# Tuning an antibody Fv against a DUF7662 domain

The target was a DUF7662 domain-containing protein from Caulobacteraceae, possibly just one domain of the full protein. The binding site combined a helix, the stretch of loop and short helix after it, and a loop near the C-terminus.

Target sequence: MGKYDPLRDYLRRQQAGEFELTFAEIERKLGALLPNSANRPQWWTNVTDPSGSNVQREAWRAAGFEAFLVAGRDRVRFRRVQ

Starting Fv: VH: QVQLKESGPGLVAPSQSLSITCTVSGFSLTDYRVNWVRQPPGKGLEWLGMISAIEIKLYNSALKSRLSISKDNSKSQVFLKMNSLHTDDTARYYCARIQMMSLLYWGQGTTLTVSS VL: DIQMTQSPASLSASVGETVTITCRASGNIDGQLAWYQQKQGKSPQLLVYYADKLLDGVPSRFSGSGSGTQYSLKINSLQPEDFGSYYCQHNYNYPYTFGGGTKLEIK

Predicted complex (target, then binder):
Amino acid sequence: MGKYDPLRDYLRRQQAGEFELTFAEIERKLGALLPNSANRPQWWTNVTDPSGSNVQREAWRAAGFEAFLVAGRDRVRFRRVQ
Amino acid sequence: QVQLKESGPGLVAPSQSLSITCTVSGFSLTDYRVNWVRQPPGKGLEWLGMISAIEIKLYNSALKSRLSISKDNSKSQVFLKMNSLHTDDTARYYCARIQMMSLLYWGQGTTLTVSS
Amino acid sequence: DIQMTQSPASLSASVGETVTITCRASGNIDGQLAWYQQKQGKSPQLLVYYADKLLDGVPSRFSGSGSGTQYSLKINSLQPEDFGSYYCQHNYNYPYTFGGGTKLEIK
């Protein structure tokens, strides 16, 4: 099971088209810390990372969502793409 | 509004144990990480460890065998325990809250003196 | 563990001068660096996060820069309230180690 699979599965169960999770709520779902780079907006964008790592972005994209860091609040907005 | 306050014994004999309490207000320990930092007199800052919102705990590698961090979310308290004290552990001890992966809010610190 | 080497250890300057404090990381920290100011007898205070983002309320005469392993804090037009100690800290991965500090004394 991948590190971000619990987040993907949570998002797949959501009926709302837009909502927010705090970093703590996300970490609670993962059972693990977010990496330090998660405080950068780029880490949450739907743009492919040139370094070749996309596992976190694949989790919410596979659930049909895009993600945006809410500046200064340690929280993330998820919006359904459809 | 966000506040952290350390309280501890002040003076402790060598070989004994330290227990310092960080009492927080203005935020929930279920939402934020808390770090411990110490500063020996006239010297620099030393990171000791942290406890996360989900109780993941990480420690300074050199001190790991002697350190324990815990918390009580309902009392808004974080605890630092250190065993087998020696005089080099004399320092001001701070707790601090992470935001933006940086130590944004600091307590005033509490001084520990380890002396016979 | 990533170690931070901070220089100079101490520095004297006059009001109105510009000073630069540097930190070097033993490995790439990808801009994940904070700067703190500590006045004597007080707790550290965050000035800069992400190497170059100024915390709201910090005077614009402070600026951070750097990438990879090399980082700097610059203070333009020093004021009397700027003297004290300055520390860098990386937050790339745990443990979040500090630099050794710089004591800034105003003539």

Structures and outcomes alike were computed, by predicting each complex and assessing its interface, and nothing was measured. H: and L: mark the binder's heavy and light chains, and residues without a prefix belong to the target. Numbering runs sequentially along each chain. Each design was built on the current lead and compared with it.

## CDR-L2 and the heavy-chain rim

Design 1 changed L:Tyr50 to His. In CDR-L2, the tyrosine had lain against Asn39 and Arg40 and hydrogen-bonded to the Asn39 backbone. Predicted binding was stronger, making this the current lead. Histidine kept the packing and also formed a hydrogen bond with Asn39, so a smaller polar ring probably fitted this spot more comfortably.

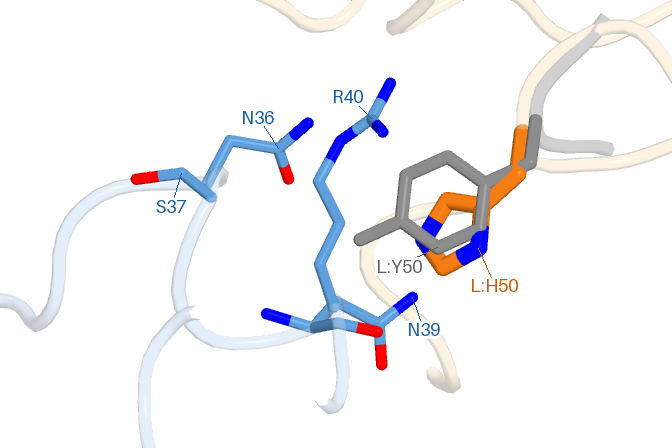
L:Tyr50 to His beside Asn36, Asn39 and Arg40, with the old side chain in gray, the new one in orange and target residues in blue. Dashes in these pictures mark polar contacts in a single prediction; the discussion ignores those that don't recur across predictions.

Design 2 changed H:Tyr32 to Gly in CDR-H1 and H:Ser52 to Ala in CDR-H2. The old residues had only grazed Asp74 and Leu33, respectively. It ranked lower. Glycine had no lasting target contact, and alanine still brushed Leu33. So little was lost directly that the cause may have been weaker support for the loops, from either change.

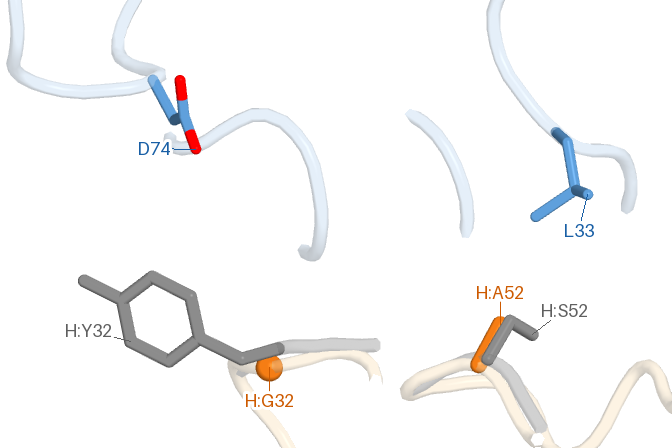
H:Ser52 to Ala and H:Tyr32 to Gly, shown with Leu33 and Asp74.

Design 3 changed H:Leu58 to Glu and H:Leu103 to Ile. The first, in CDR-H2, had skimmed Leu33, while the second, in CDR-H3, had no regular contact with the target. By the model, this design was more likely to bind, and both changes entered the current lead. Neither new residue held a target contact, so the contacts left the gain unexplained.

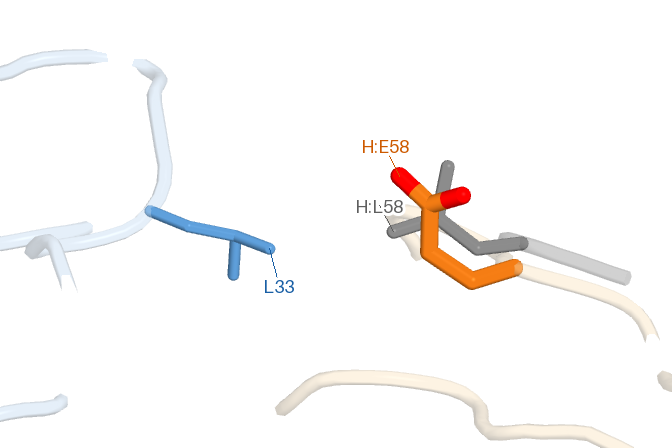
H:Leu58 to Glu near Leu33.

Design 4 paired H:Thr30 to Glu in CDR-H1 with L:Asn93 to Thr in CDR-L3. The threonine had made a backbone hydrogen bond to Arg28, and the asparagine had lightly touched Asn36. The ranking stayed about level, and neither change was kept. Glutamate preserved the backbone bond, which probably depended little on the side chain, while the new threonine lost touch with the target. Elsewhere, H:Met100 settled against Asn39, and a salt bridge from L:Asp30 to Arg40 disappeared.

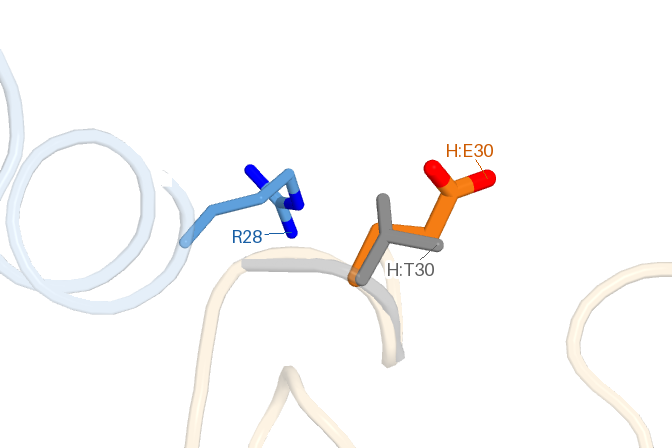
H:Thr30 to Glu beside Arg28.

## The heavy chain around Glu27 and Leu33

Design 5 changed H:Tyr32 to Asn and H:Arg33 to Lys, both in CDR-H1. The tyrosine had just reached Asp74. The arginine had formed a salt bridge with Glu27, rested on Leu33 and hydrogen-bonded to the Leu34 backbone. Predicted binding was far weaker. Lysine kept only the salt bridge, asparagine made no stable contact, and H:Met100 lost its backbone bond to Asn39. Arginine's flat guanidinium group can serve several partners at once, which lysine probably could not match, though losing the tyrosine may also have mattered.

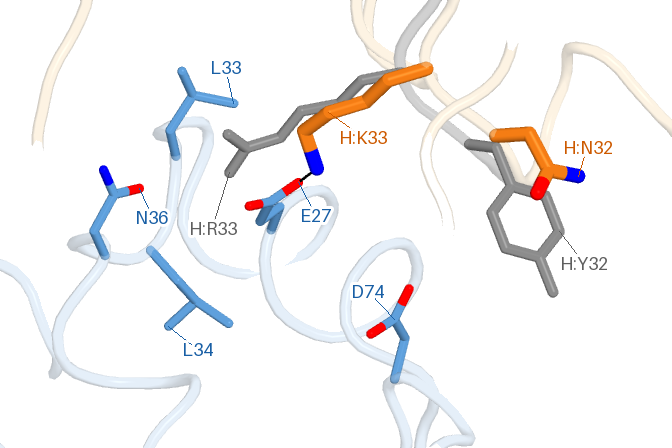
H:Arg33 to Lys and H:Tyr32 to Asn, with Glu27, Leu33, Leu34, Asn36 and Asp74.

Design 6 combined H:Arg33 to Val with L:Gln32 to Ser. The arginine had engaged Glu27, Leu33 and Leu34, and the glutamine in CDR-L1 had leaned on Asn36. This one ranked far lower, and the model could not place the Fv reliably. A short, uncharged valine cannot form the Glu27 salt bridge, making it the likelier culprit, although the changes were not tested separately.

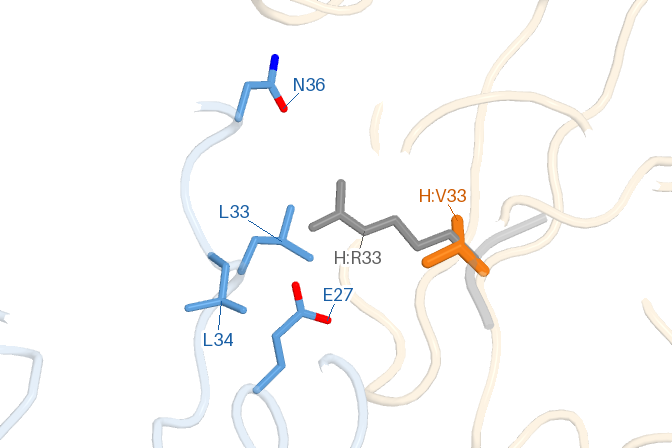
H:Arg33 to Val, with Glu27, Leu33, Leu34 and Asn36.

Design 7 changed H:Ile56 to Trp and H:Gln99 to Tyr. In CDR-H2, the isoleucine had covered Ala32 and Leu33, and in CDR-H3, the glutamine had hydrogen-bonded to the Gly72 backbone. The model judged the result much less likely to bind. Tryptophan met the same residues as isoleucine, while tyrosine lay against Gly72 without the hydrogen bond. L:Gln32 gained a hydrogen bond to Asn39. Trading a polar bond for packing, or crowding from either large ring, could have caused the drop.

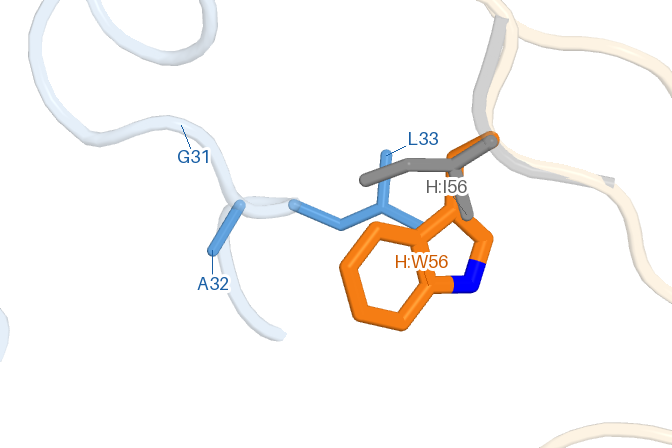
H:Ile56 to Trp beside Gly31, Ala32 and Leu33.

## The Asn36 to Arg40 stretch and the edges of the site

Design 8 changed L:His50 to Tyr, restoring the starting residue. In the current lead, the histidine had sat against Arg40. Predicted binding fell sharply. Tyrosine packed against Asn39 and Arg40 and hydrogen-bonded to Arg40, so a shortage of contacts was not the explanation. As in design 1, the smaller ring seemed the better fit.

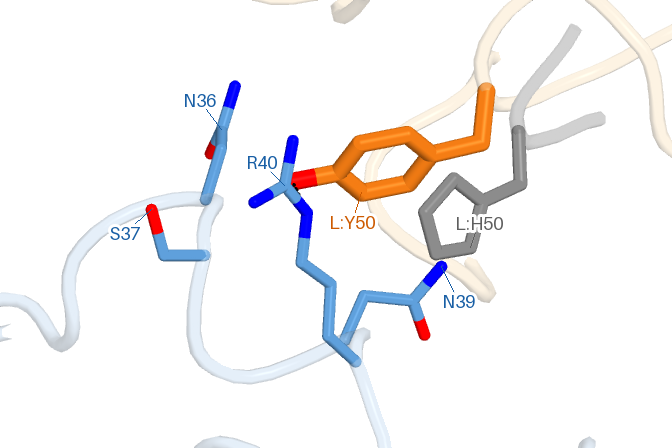
L:His50 to Tyr, with Asn36, Asn39 and Arg40.

Design 9 changed H:Asp31 to Glu in CDR-H1, where the aspartate had made only glancing contact with Ala24. It ranked about the same and was not kept. The longer side chain reached Thr22 for a hydrogen bond but also brought its negative charge near Glu25. The two effects may have cancelled.

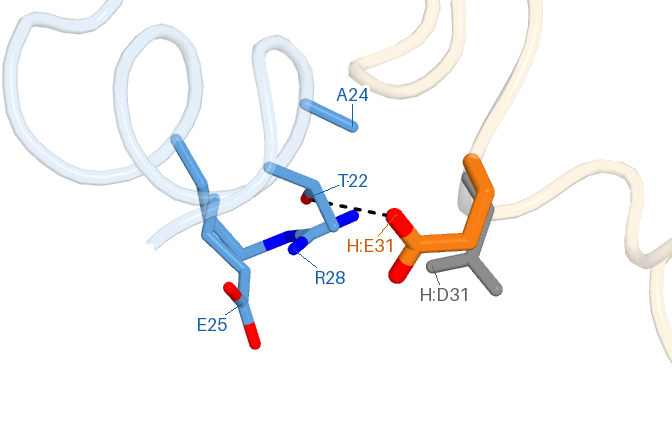
H:Asp31 to Glu near Thr22, Ala24, Glu25 and Arg28.

Design 10 changed L:Tyr92 to Phe, removing the hydroxyl from a CDR-L3 residue that had only brushed Asn36 in the current lead. Predicted binding was essentially unchanged, and tyrosine stayed. Phenylalanine had no persistent target contact, suggesting that the hydroxyl contributed little. As in design 4, H:Met100 gained packing on Asn39 and L:Asp30 lost its salt bridge.

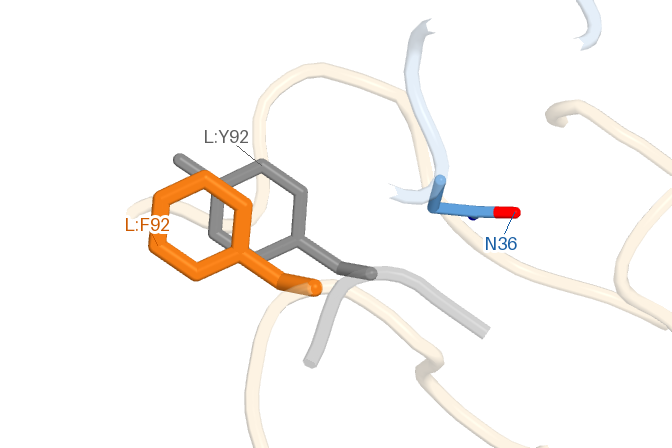
L:Tyr92 to Phe near Asn36.

Design 11 changed L:Asp30 to Asn and L:Gln32 to Gly, both in CDR-L1. The aspartate had held Arg40 through a salt bridge and a backbone hydrogen bond, and the glutamine had packed against Asn36. This design ranked higher and became the current lead.

Both new residues only skimmed their old partners, and L:Tyr96 lost its hydrogen bond to Asn36. However, H:Met100 now packed on Asn39, H:Met101 on Leu34, and L:Tyr94 on Leu33. A trimmer CDR-L1 may have let the target settle against the CDR3 loops, but the credit belonged to the pair.

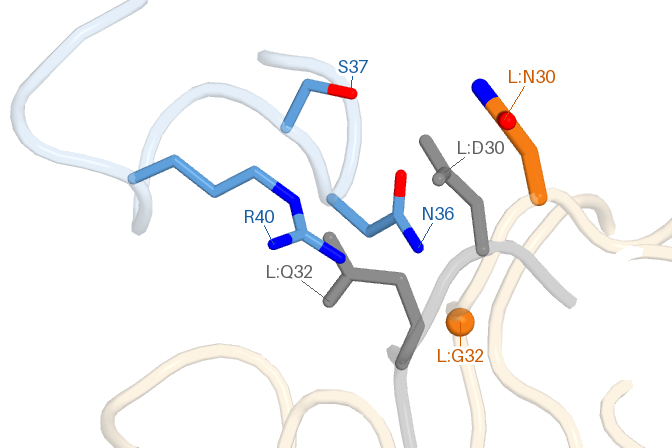
L:Gln32 to Gly and L:Asp30 to Asn, with Asn36, Ser37 and Arg40.

## CDR-H2 and CDR-L2

Design 12 changed H:Glu55 to Asp, at a CDR-H2 position with no sustained target contact. By the model, it was about as likely to bind as the current lead, which stayed in place. Aspartate also remained clear of the target, so shortening the side chain while keeping its charge probably altered little.

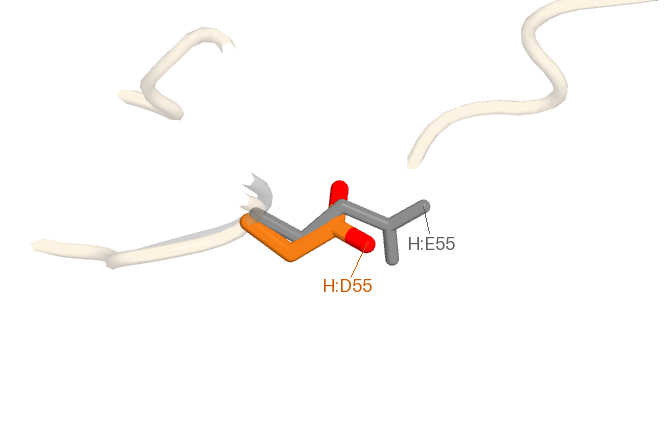
H:Glu55 to Asp, with no target residue close enough to show.

Design 13 changed H:Met50 to Leu and H:Ile54 to Glu in CDR-H2. The methionine had marginal contact with Leu33, while the isoleucine had nestled among Glu27, Arg28, Gly31 and Ala32. Predicted binding was far weaker, and no dependable binding arrangement emerged. Putting a carboxylate in a close-packed spot beside the acidic Glu27 was the more plausible cause, though the leucine could not be ruled out.

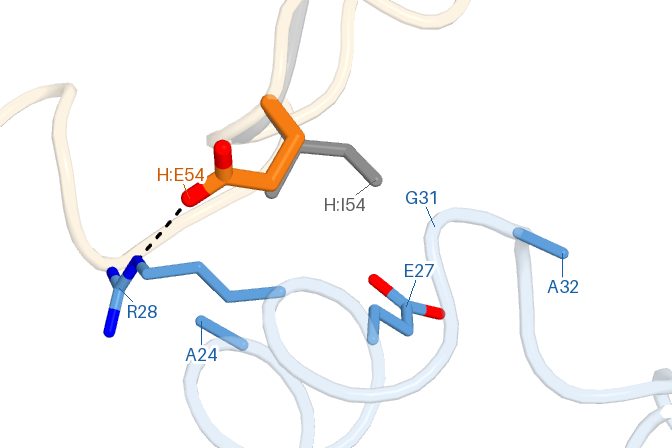
H:Ile54 to Glu, with Glu27, Arg28, Gly31 and Ala32.

Design 14 combined H:Glu55 to Asp with L:His50 to Tyr. The glutamate had been out of contact, and the histidine had rested on Asn39 and Arg40. The pair ranked far below the current lead. Aspartate again made no contact and had been neutral alone, which pointed to the tyrosine.

That ring packed on Asn36, Asn39 and Arg40 and hydrogen-bonded to the backbone of the latter two. Meanwhile, H:Arg33 lost its bond to Leu34, H:Met100 its packing on Asn39, and L:Tyr94 its packing on Leu33. The larger ring may have won local contacts at the expense of the overall fit.

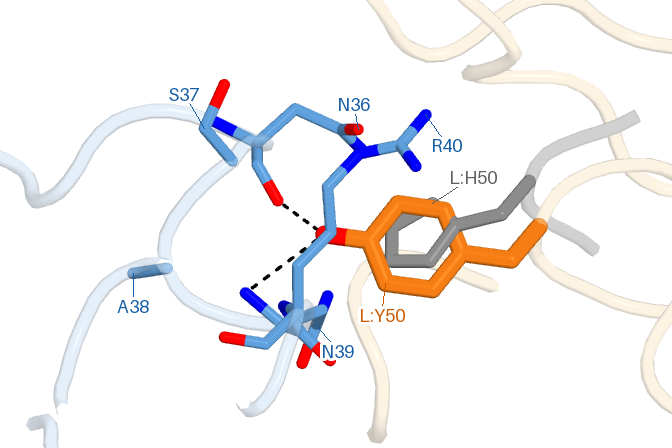
L:His50 to Tyr beside the stretch from Asn36 to Arg40.

## Around CDR-H3 and the outer loops

Design 15 changed H:Ser102 to Ile in CDR-H3 and L:Asp52 to Ser in CDR-L2. Neither old residue had a consistent target contact. The ranking hardly moved, and the changes were dropped. The new residues stayed off the target too, but H:Met100 gained packing on Phe23, Leu69 and Arg73. H:Arg33 lost its packing on Leu33, H:Met101 its packing on Leu34, and L:Asn91 a hydrogen bond to Asn36. The gains and losses apparently balanced.

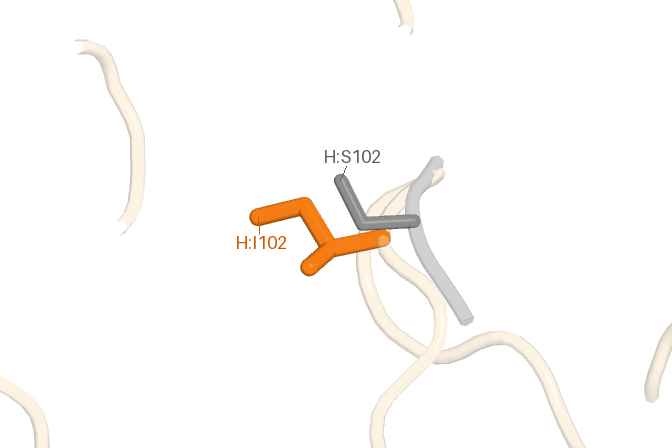
H:Ser102 to Ile, with no target residue near enough to draw.

Design 16 changed L:Gly31 to Ile in CDR-L1 and L:Tyr49 to Trp in the framework. The old residues had lightly touched Arg40 and Asn39, respectively. The model rated it less likely to bind. Isoleucine still only grazed Arg40, while tryptophan packed on Asn39 and H:Met100 lost its own packing there. The indole may have displaced the methionine, or replacing glycine may have strained the loop.

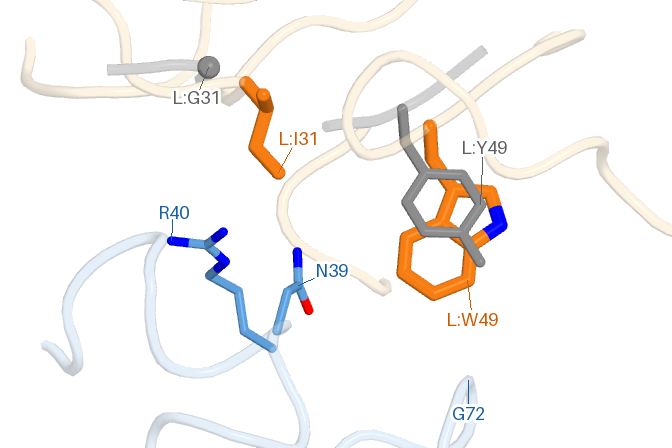
L:Tyr49 to Trp and L:Gly31 to Ile, with Asn39, Arg40 and Gly72.

Design 17 paired H:Ser102 to Ile with L:Lys53 to Glu in CDR-L2, where neither old residue had stayed in touch with the target. Predicted binding was much the same, so the current lead stood. Both replacements remained out of contact. H:Met100 reached Leu69 and Arg73, and L:Tyr96 regained its bond to Asn36, while H:Arg33 let go of Leu33 and Leu34 and H:Met101 left Leu34. The resemblance to design 15 suggested that the shared isoleucine shifted CDR-H3 without a net benefit.

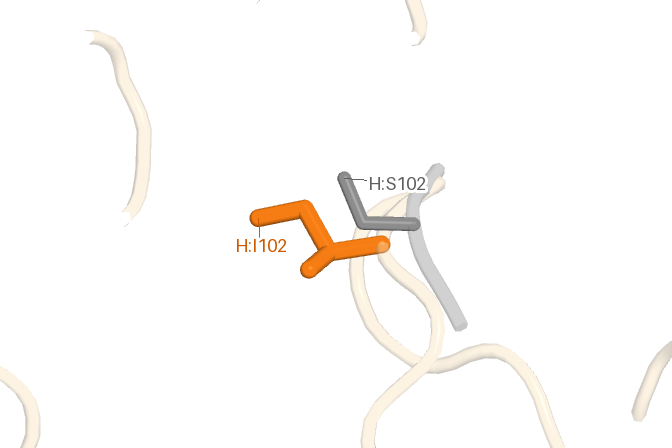
H:Ser102 to Ile, with no target residue within drawing range.

Design 18 changed H:Asp31 to Phe, replacing the CDR-H1 residue that had just touched Ala24. It ranked far lower. The ring packed on Thr22, Ala24 and Glu25, but H:Met100 lost its packing on Asn39 and H:Met101 its packing on Leu34. Since flexible, polar glutamate had been tolerated here, the rigid hydrophobic ring may have propped up this edge and loosened the centre.

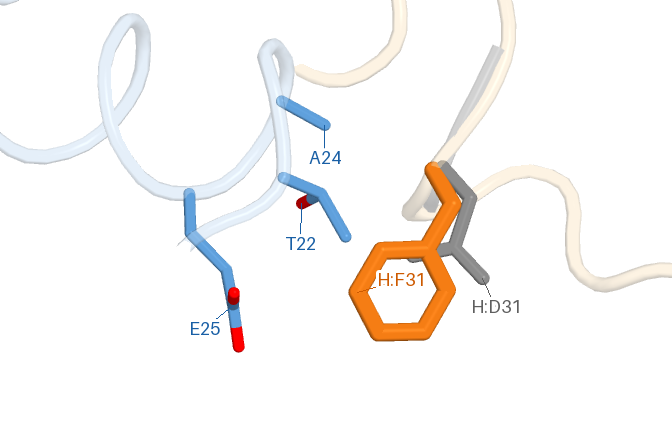
H:Asp31 to Phe beside Thr22, Ala24 and Glu25.

## The whole interface

Design 11 was the best overall, ranking far above the start with a confidently predicted interface. It carried H:Leu58 to Glu, H:Leu103 to Ile, L:Asp30 to Asn, L:Gln32 to Gly and L:Tyr50 to His.

Final Fv: VH: QVQLKESGPGLVAPSQSLSITCTVSGFSLTDYRVNWVRQPPGKGLEWLGMISAIEIKEYNSALKSRLSISKDNSKSQVFLKMNSLHTDDTARYYCARIQMMSILYWGQGTTLTVSS VL: DIQMTQSPASLSASVGETVTITCRASGNINGGLAWYQQKQGKSPQLLVYHADKLLDGVPSRFSGSGSGTQYSLKINSLQPEDFGSYYCQHNYNYPYTFGGGTKLEIK

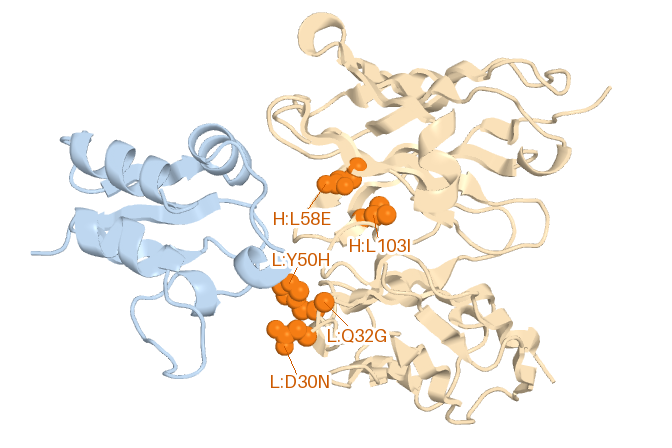
The whole final complex, with the target in pale blue, the binder in pale orange and side chains that differ from the start as orange spheres.

On the heavy chain, the predictions favored long, positively charged H:Arg33 reaching Glu27 and the Leu34 backbone, with aliphatic H:Ile54 and H:Ile56 covering the surface from Glu27 to Leu33. They also favored polar H:Gln99 at the Gly72 backbone. These preferences all came from paired changes. H:Met100 and H:Met101, never varied, supplied flexible hydrophobic packing around Phe23, Leu34, Asn36, Asn39 and Gly72, while backbone bonds tied H:Thr30 to Arg28 and H:Met100 to Asn39 and Asp74.

On the light chain, the clearest preference was for the compact polar ring of L:His50 against Asn39 and Arg40. The model also favored a small, neutral CDR-L1 with L:Asn30 and L:Gly32, even without the Arg40 salt bridge. Polar L:Asn91 held Asn36, and aromatic L:Tyr94 lay on Leu33.

The predictions argued against tyrosine at L:50 and phenylalanine at H:31. Less directly, they discouraged replacing H:Arg33 or H:Tyr32, putting an acid at H:54, and adding bulk at H:56, H:99, L:31 or L:49. They favored a close fit across the centre of the site over extra contacts from large rings at its edges.